A glutamate on a helix near the start of the target chain is the most distinctive feature of this site. It carries a negative charge, yet it has greasy neighbours, so a binder has to satisfy a charge and cover oily surface in nearly the same place. The target is the bacterial cell filamentation protein Fic, or one domain of it; many Fic proteins attach AMP to other proteins. The binder is a nanobody, a single antibody domain that reaches its target mostly through three loops, CDR1, CDR2 and CDR3. Every structure and every binding effect described here is calculated, not measured. Residues are numbered sequentially along each chain as shown.

Target sequence: MNIHFLTLSEVLLILEDQIRNYGGLYGVRDLNLLSSAINMPQSSFQGEYLHKTIPAMAATYVYHICQNHPFIDGNKRVALASSLVFLAINGYAFNCPGEIVYKEIIAVAKGEIKKEELIKYYKKYSKKK

Starting nanobody: DVQLVESGGGSVQAGGSLRLSCAASGKTDSIVSMGWFRQAPGKEREGVAAGVIGVDFRYYADSVKGRFTVSLDNAENTVYLQMNSLKPEDTALYYCAAGRRLFATGRNDDREYYWGQGTQVTVSS

This is the structural model for those sequences.
Amino acid sequence: MNIHFLTLSEVLLILEDQIRNYGGLYGVRDLNLLSSAINMPQSSFQGEYLHKTIPAMAATYVYHICQNHPFIDGNKRVALASSLVFLAINGYAFNCPGEIVYKEIIAVAKGEIKKEELIKYYKKYSKKK
Amino acid sequence: DVQLVESGGGSVQAGGSLRLSCAASGKTDSIVSMGWFRQAPGKEREGVAAGVIGVDFRYYADSVKGRFTVSLDNAENTVYLQMNSLKPEDTALYYCAAGRRLFATGRNDDREYYWGQGTQVTVSS
Repeated sequence: MNIHFLTLSEVLLILEDQIRNYGGLYGVRDLNLLSSAINMPQSSFQGEYLHKTIPAMAATYVYHICQNHPFIDGNKRVALASSLVFLAINGYAFNCPGEIVYKEIIAVAKGEIKKEELIKYYKKYSKKK
Repeated sequence: DVQLVESGGGSVQAGGSLRLSCAASGKTDSIVSMGWFRQAPGKEREGVAAGVIGVDFRYYADSVKGRFTVSLDNAENTVYLQMNSLKPEDTALYYCAAGRRLFATGRNDDREYYWGQGTQVTVSS
């Protein structure tokens, strides 16, 4: 399976869009934390991905962008948008109302939801097209 | 294969407006992004505007921000470009593009994109 991971430039385009449309200050607060977050979905051990499915990897973008808080503003918005773009470029659709998924994102940002719980959520609502 | 059919080009005076459209047909299952590139005589092809099907995300080149609006009709696999406040510098051959990845300004991996034949936009002063 050839998995299409987001590049740094793609995530920065997403940041630009989210700031333009929803406001806030454009900027990367910590480039190392950003790089760490966007590389987590493709982390591997002994030739195998740590996150075994496309929905799990999508959730991992959300979790680590929210936890690492790499942007000045828009961290939750970019986390969500990045996960949806990642699903789309890998042939998945996400079938959950935006208001509902955003409550999950807020919970992640507050530390109220574990990574495994978010992964279960993404597996439930992500469907291969 | 994917076929892209553009329409809406033409000639207008500076300050005018045009609306381009591009419909994708064929094996569209793998299309994620649709957007517009342009190439003026003697210049390199550049990205203009793009979006991702089913995601609230739009990208614009700096030179067109605030004047151009890209929109996608997911049900019809169609991308539109509303061009307002046109300038002579916008004169170019406009290409519809579709692919699996986000489009980037200035550079891309052309091997992963499908391209239309182009539609001419001419803006006179």

The glutamate is Glu10 of the target. On the same helix are Leu13 and Ile14, which are greasy, then Glu16 and Asp17, which are acidic, and then Gln18, Arg20 and Tyr22. A second helical stretch adds a mostly oily face: Ala81, Leu84, Val85, Ala88 and Ile89. A loop with His4 and Phe5 lies at the edge.

In the starting model, the binder's CDR3 deals with Glu10: Arg101 forms a salt bridge with it, and Leu102 rests against it and Val85. CDR2 covers the middle of the site, with Phe57 set among Leu13, Ile14 and Asp17, Tyr59 against Leu13, and Asp56 hydrogen-bonded to Tyr22. From CDR1, Val32 covers Ala88 and Ile89. In the framework next to CDR2, Lys65 forms a salt bridge with Glu16. This is the first working design, and each variant below is compared with the working design of its moment.

The first variant is V32S + V55E. Val32, in CDR1, lies against Ala88 and Ile89 of the target, and Val55, in CDR2, lies against Leu84. Both replacements swap a greasy side chain for a polar one, and glutamate adds a negative charge. Predicted binding is weaker, so the working design stays as it is. The model does not settle on a trustworthy arrangement, so the new contacts cannot be read. A likely reason is that polar groups are a poor match for this oily surface, though the pair does not show which replacement matters more.

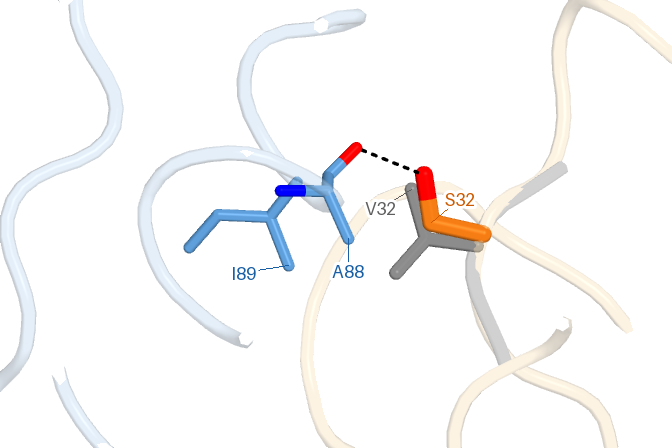
V32S in CDR1, with the old side chain in gray, the new one in orange and the target's Ala88 and Ile89 in blue. Each close-up shows one of several predicted models, with close polar atoms joined by dashes; a bond that most other predictions lack is treated as absent in the text.

The next variant is R100S. Arg100 sits in CDR3, where its long, positively charged side chain makes only light contact with the target's Ile89. Predicted binding is stronger, and Ser100 is carried forward. The serine also grazes Ile89, so the contacts do not explain the gain. One possibility is that holding a long, charged chain in place costs something when it gets so little contact in return.

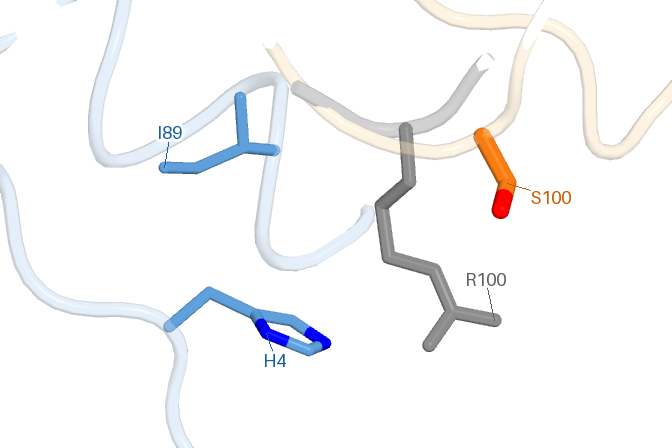
R100S in CDR3, with the target's His4 and Ile89.

Y59F comes next. Tyr59, in CDR2, rests against the target's Leu13, and the replacement removes only its hydroxyl group, leaving the ring. Predicted binding is weaker, and Tyr59 stays. Phe59 still covers Leu13. Elsewhere, Leu102 picks up contact with Ile14, while the salt bridge between the binder's Lys65 and the target's Glu16 disappears. That lost charge pairing may contribute, but it is only a candidate, since the contacts at position 59 itself look the same.

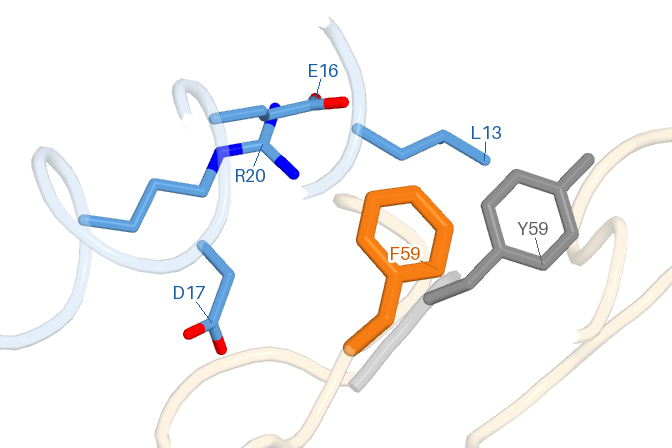
Y59F in CDR2, with the target's Leu13, Glu16, Asp17 and Arg20.

D56Y turns to the neighbouring part of CDR2. Asp56 is small and negatively charged, and it holds a hydrogen bond to the target's Tyr22. Tyrosine is much bulkier and carries no charge. The result is much weaker predicted binding, and Asp56 is kept. Tyr56 only skims Asp17 and Gln18, and the bond to Tyr22 is gone. Losing that polar link without a firm contact to replace it is the likely reason.

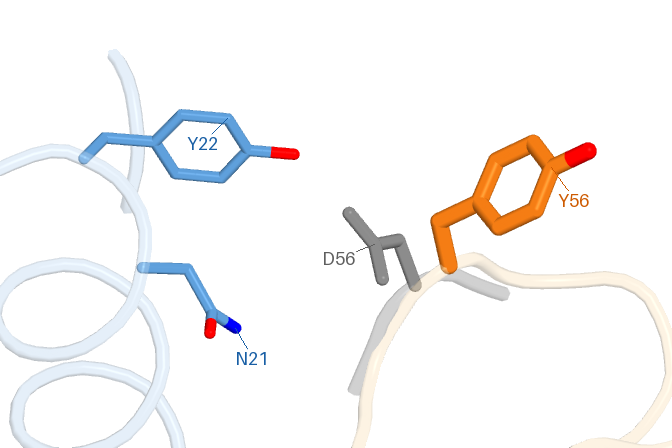
D56Y in CDR2, with the target's Asn21 and Tyr22.

In R58D + L102K, one replacement falls in CDR2 and the other in CDR3. Arg58 hydrogen-bonds to the target's Asp17 through its backbone, not its side chain, and Leu102 lies against Glu10. The first replacement reverses a charge, and the second puts a charge where there was a greasy side chain. With both in place, predicted binding is much weaker, and the variant is dropped. The model gives no reliable position for either new side chain. A negative Asp58 close to the negative Asp17 would be expected to repel it, but the two replacements cannot be told apart here.

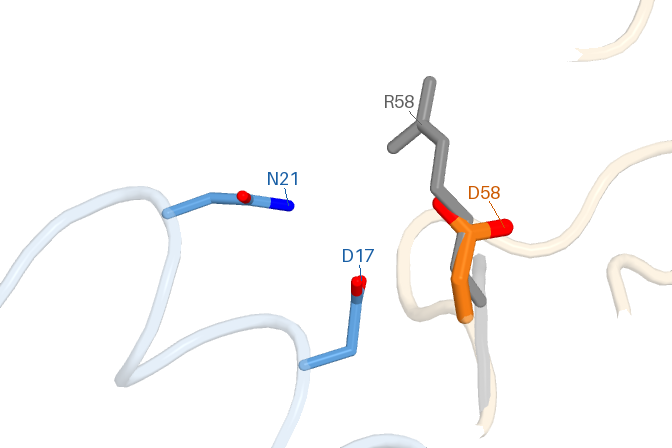
R58D in CDR2, laid onto the earlier design's pose, with the target's Asp17 and Asn21.

The variant D56K + Y59F returns to two CDR2 positions. Asp56 still bonds to Tyr22, and Tyr59 still covers Leu13. Lysine reverses the charge at 56, while phenylalanine again removes the hydroxyl at 59. Much weaker predicted binding follows, and neither replacement is kept. No dependable contacts can be read from the model. Y59F alone costs less than this, so D56K probably adds to the loss, perhaps because lysine does not restore the aspartate's link to Tyr22.

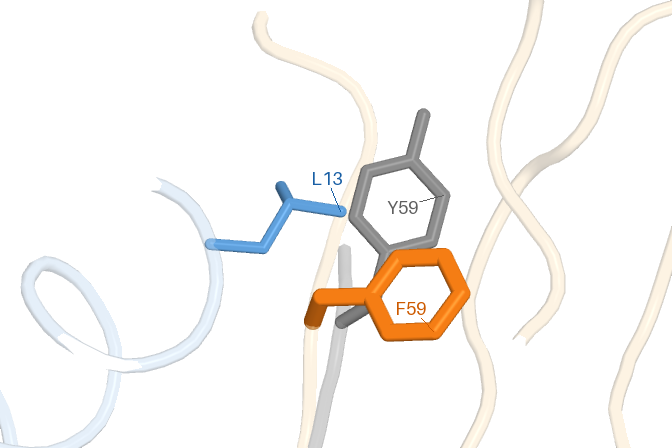
Y59F in CDR2, from the variant that also carries D56K, with the target's Leu13.

F57W tests the centre of CDR2. In the working design, Phe57 is surrounded by the target's Leu13, Ile14, Asp17 and Val85. Tryptophan is also aromatic and greasy, but larger. Predicted binding is much weaker, and Phe57 remains. Trp57 keeps its contacts with Ile14 and Asp17 but loses those with Leu13 and Val85. The likely reason is size: the bigger ring system does not seem to fit the space that phenylalanine fills.

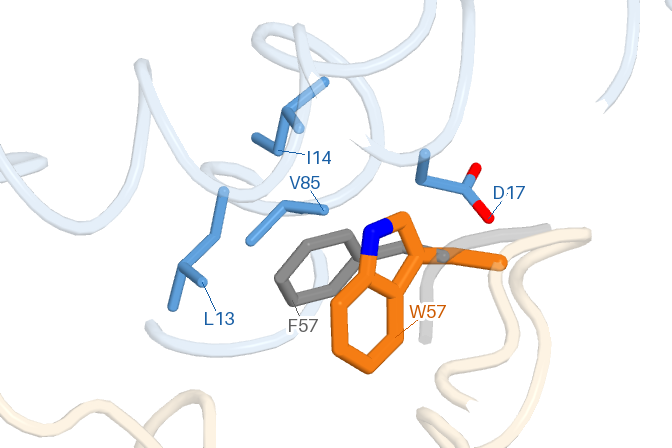
F57W in CDR2, with the target's Leu13, Ile14, Asp17 and Val85.

V55L + T105H pairs a CDR2 position with one in CDR3. Val55 covers Leu84, and Thr105 lightly touches the target's Ser9. Leucine is a slightly larger greasy side chain, while histidine is a bulkier polar one. Predicted binding is about the same, so the working design does not change. Leu55 covers Val85 as well as Leu84, whereas His105 has no lasting contact with the target. Leu102 again gains Ile14, and Lys65 again loses its salt bridge with Glu16. The same loss appeared with Y59F, where predicted binding fell, so that salt bridge alone is a poor guide to the outcome. The extra greasy contact at 55 may offset losses elsewhere.

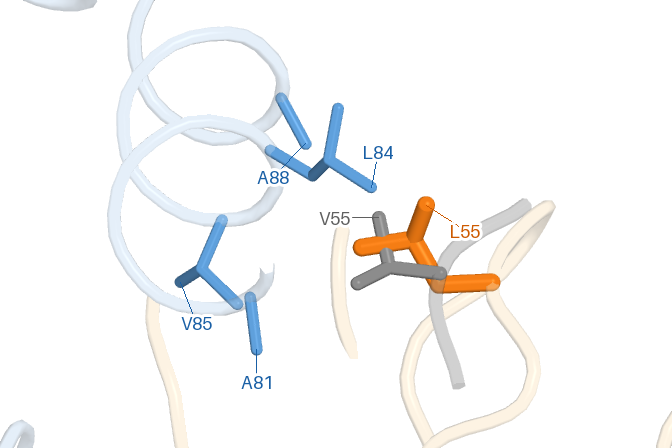
V55L in CDR2, with the target's Ala81, Leu84, Val85 and Ala88.

V52I is a small replacement in CDR2, adding a single carbon to a greasy side chain. Val52 has only slight contact with the target's Ala88. Even so, predicted binding is weaker, and Val52 stays. Ile52 now lies firmly against Val85, so the listed contacts improve while the prediction gets worse. Crowding by the larger side chain is a possible reason, but the contacts do not show it.

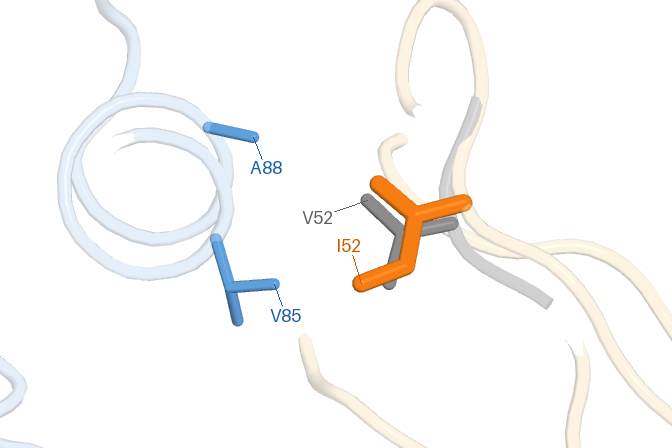
V52I in CDR2, with the target's Val85 and Ala88.

V32A returns to CDR1. Val32 still rests on the target's Ala88 and Ile89, and alanine shortens the side chain while keeping it greasy. Predicted binding is stronger, and Ala32 joins the working design beside Ser100. Alanine covers the same pair of target residues. A closer fit with less bulk is a reasonable inference, because the oily character is preserved and only the size changes.

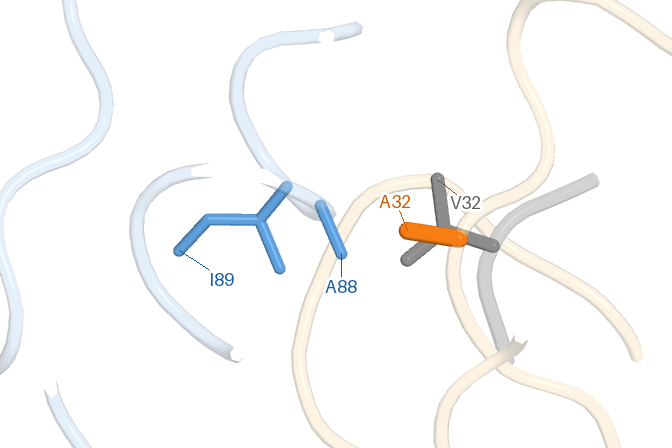
V32A in CDR1, with the target's Ala88 and Ile89.

The variant D29R + V55P, built on that new working design, changes CDR1 and CDR2 together. Asp29 makes slight contact with the target's Lys129, and Val55 covers Leu84 and Val85. Arginine reverses the charge at 29, and proline stiffens the backbone at 55. Predicted binding is much weaker, and both replacements are left behind. The side chain of Arg29 does gain a hydrogen bond to the backbone of Lys129, and that of Arg101 gains one to the backbone of Phe5. Pro55, however, keeps only Leu84, and Asp56 loses its hydrogen bonds to Gln18 and Tyr22. The loss at Asp56 is the likeliest reason, though the variant does not show which replacement causes it.

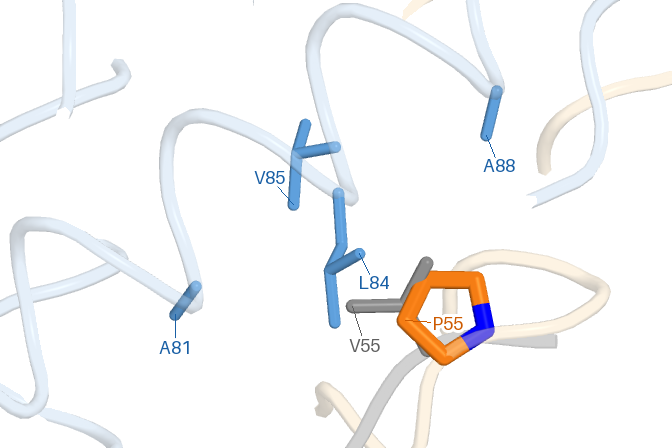
V55P in CDR2, with the target's Ala81, Leu84, Val85 and Ala88.

Y59R makes a more drastic replacement at position 59 than Y59F does. Tyr59 lies against the target's Leu13, and arginine replaces its ring with a long, charged chain. Predicted binding is weaker, so Tyr59 stays. Arg59 still covers Leu13, Arg101 gains a bond to the backbone of Phe5, and Asp62 no longer sits uncomfortably close to the like-charged Glu16. None of this explains the drop. A charged chain may simply suit greasy Leu13 less well than an aromatic ring does.

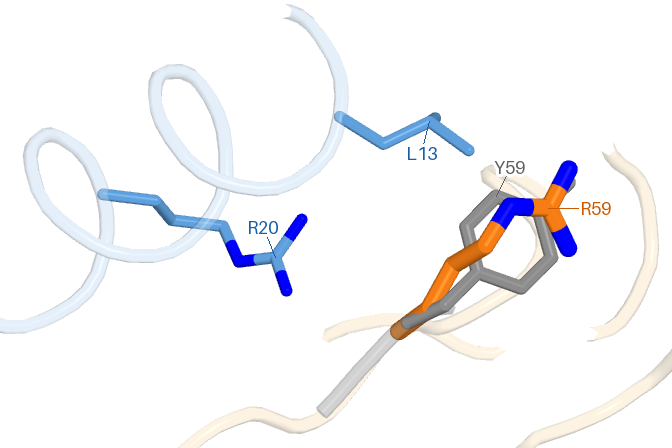
Y59R in CDR2, with the target's Leu13 and Arg20.

V52I now appears a second time, in a working design that carries Ala32. Val52 makes light contact with Val85 and Ala88 of the target. Once more predicted binding is weaker, and valine is retained. Ile52 touches Val85, Ala88 and Ile89, all lightly, and Arg101 gains its bond to the backbone of Phe5. As before, the contacts do not account for the loss; mild crowding remains a possible explanation, and the smaller residue at 32 does not remove the penalty.

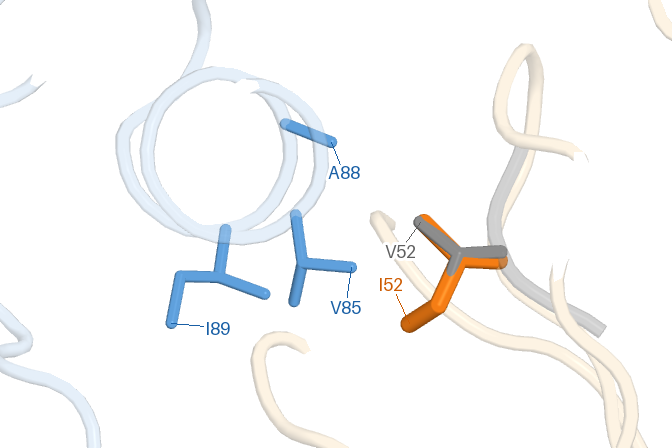
V52I in CDR2 of the design carrying Ala32, with the target's Val85, Ala88 and Ile89.

S100R + A104S changes two CDR3 positions. Ser100 only grazes Ile89, and Ala104 only grazes Leu13. The first replacement brings back the arginine of the starting design, and the second adds a small polar hydroxyl. Predicted binding is much stronger, and both replacements are carried forward. Arg100 now lies against His4 and Ile89, with side-chain hydrogen bonds to His4 and to the backbone of Ile89. Ser104 hydrogen-bonds to Glu10. Nearby, Arg101 bonds to the backbone of Phe5 and touches Ile89, and Phe103 covers Glu10, while Leu102 lets go of Glu10. The new polar links probably help, but the credit belongs to the pair. Arginine at 100 is not favorable everywhere, since replacing it helped earlier, when Val32 and Ala104 were its companions.

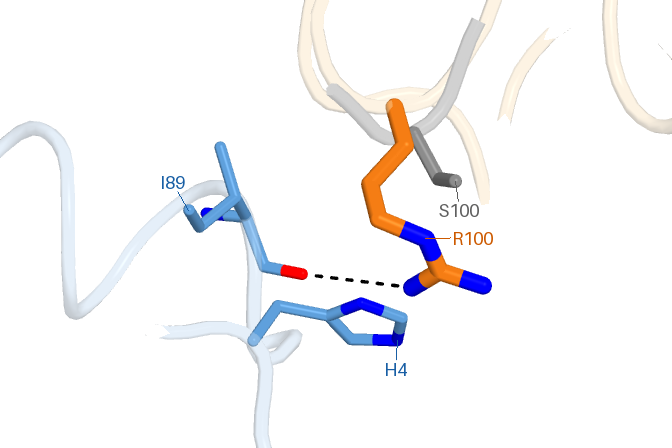
S100R in CDR3, from the variant that also carries A104S, with the target's His4 and Ile89.

F103L tests the CDR3 ring in this new setting. Phe103 covers Glu10, Val85 and Ile89 of the target, and leucine is greasy but smaller and not aromatic. Predicted binding is weaker, and Phe103 remains. Leu103 finds no lasting contact. Leu102 returns to Glu10 and Arg101 reaches His4, but Arg100 loses its bond to His4 and its contact with Ile89, and Asp56 loses some contact with Tyr22. The likely reason is that leucine is too small to cover what the broad ring covers.

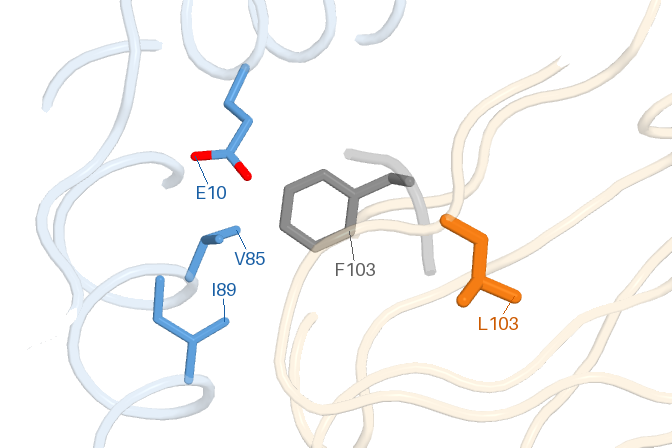
F103L in CDR3, with the target's Glu10, Val85 and Ile89.

R100Y + F103Y replaces two of the CDR3 side chains that reach the target. Arg100 bonds to His4 and to the backbone of Ile89, while Phe103 covers Glu10, Val85 and Ile89. Tyrosine removes the charge at 100 and adds a hydroxyl to the ring at 103. Predicted binding is much weaker, and the working design keeps both original residues. Tyr100 only brushes His4 and Ile89, Tyr103 only brushes Leu13, and Ser104 loses its bond to Glu10. The loss of arginine's polar links is a likely part of the reason, but the two replacements are not separated.

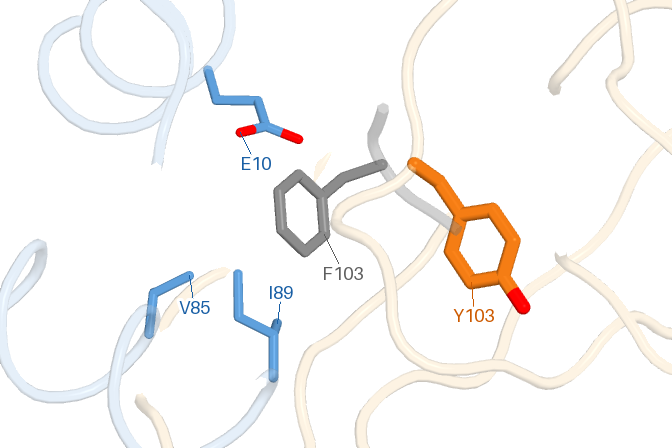
F103Y in CDR3, from the variant that also carries R100Y, with the target's Glu10, Val85 and Ile89.

F57Y goes back to the centre of CDR2. Phe57 sits against Leu13, Ile14 and Asp17, and tyrosine adds just a hydroxyl to the same ring. Predicted binding is much weaker, and phenylalanine stays. Tyr57 does gain a hydrogen bond to Asp17, but its ring now lies against Ala81 and Val85 instead of Leu13 and Ile14, and the whole binder shifts on the target. Asp56 loses its bonds to Gln18 and Tyr22. A polar hydroxyl is probably unwelcome in so greasy a spot, and the new bond does not make up for the contacts lost.

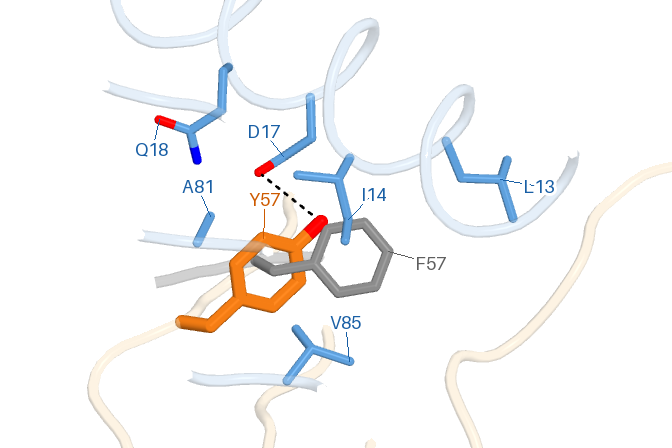
F57Y in CDR2, with the target's Leu13, Ile14, Asp17, Gln18, Ala81 and Val85.

That completes the series, and the best design overall is the one carrying Ala32, Arg100 and Ser104. Because Arg100 is also the starting residue, the design differs from the start only by V32A and A104S, yet its predicted binding is much stronger.

Best design: DVQLVESGGGSVQAGGSLRLSCAASGKTDSIASMGWFRQAPGKEREGVAAGVIGVDFRYYADSVKGRFTVSLDNAENTVYLQMNSLKPEDTALYYCAAGRRLFSTGRNDDREYYWGQGTQVTVSS

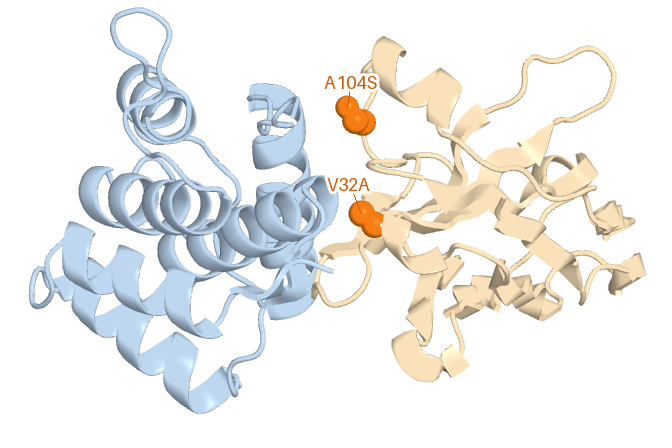
The whole complex, with the target in pale blue, the binder in pale orange, and the side chains that differ from the start, Ala32 and Ser104, as orange spheres.

For this target, the predictions favor a binder that fits the greasy surface closely and places its polar groups at a few exact points. Position 57 is the strictest: it calls for phenylalanine, since both a larger ring and the same ring with a hydroxyl cost a great deal. Position 56 favors aspartate, which links to Tyr22; tyrosine there is costly, and lysine probably is too, although it was tried only alongside Y59F. Position 59 favors tyrosine over phenylalanine or arginine, for reasons the contacts leave unclear.

Along the face formed by Leu84, Val85, Ala88 and Ile89, small greasy side chains do best. Alanine suits 32, and valine beats isoleucine at 52 in both settings tried. Position 55 appears to accept valine or leucine, while glutamate and proline are doubtful, each seen only in a pair that did poorly.

In CDR3, position 103 favors the broad ring of phenylalanine over leucine, and tyrosine looks unpromising, though it was tried only with R100Y. Arginine at 100 and serine at 104 work well together, reaching His4, the backbone of Ile89 and Glu10, but their separate shares are unknown. Arg101, which was never replaced, pairs with Glu10 and is sensible to keep.

The things to avoid are extra bulk in filled spaces, polar groups against the greasy face, and any change that costs Asp56 its hold on Tyr22. A longer list of contacts is not enough by itself: V52I gains contact and F57Y gains a hydrogen bond, yet predicted binding falls with both.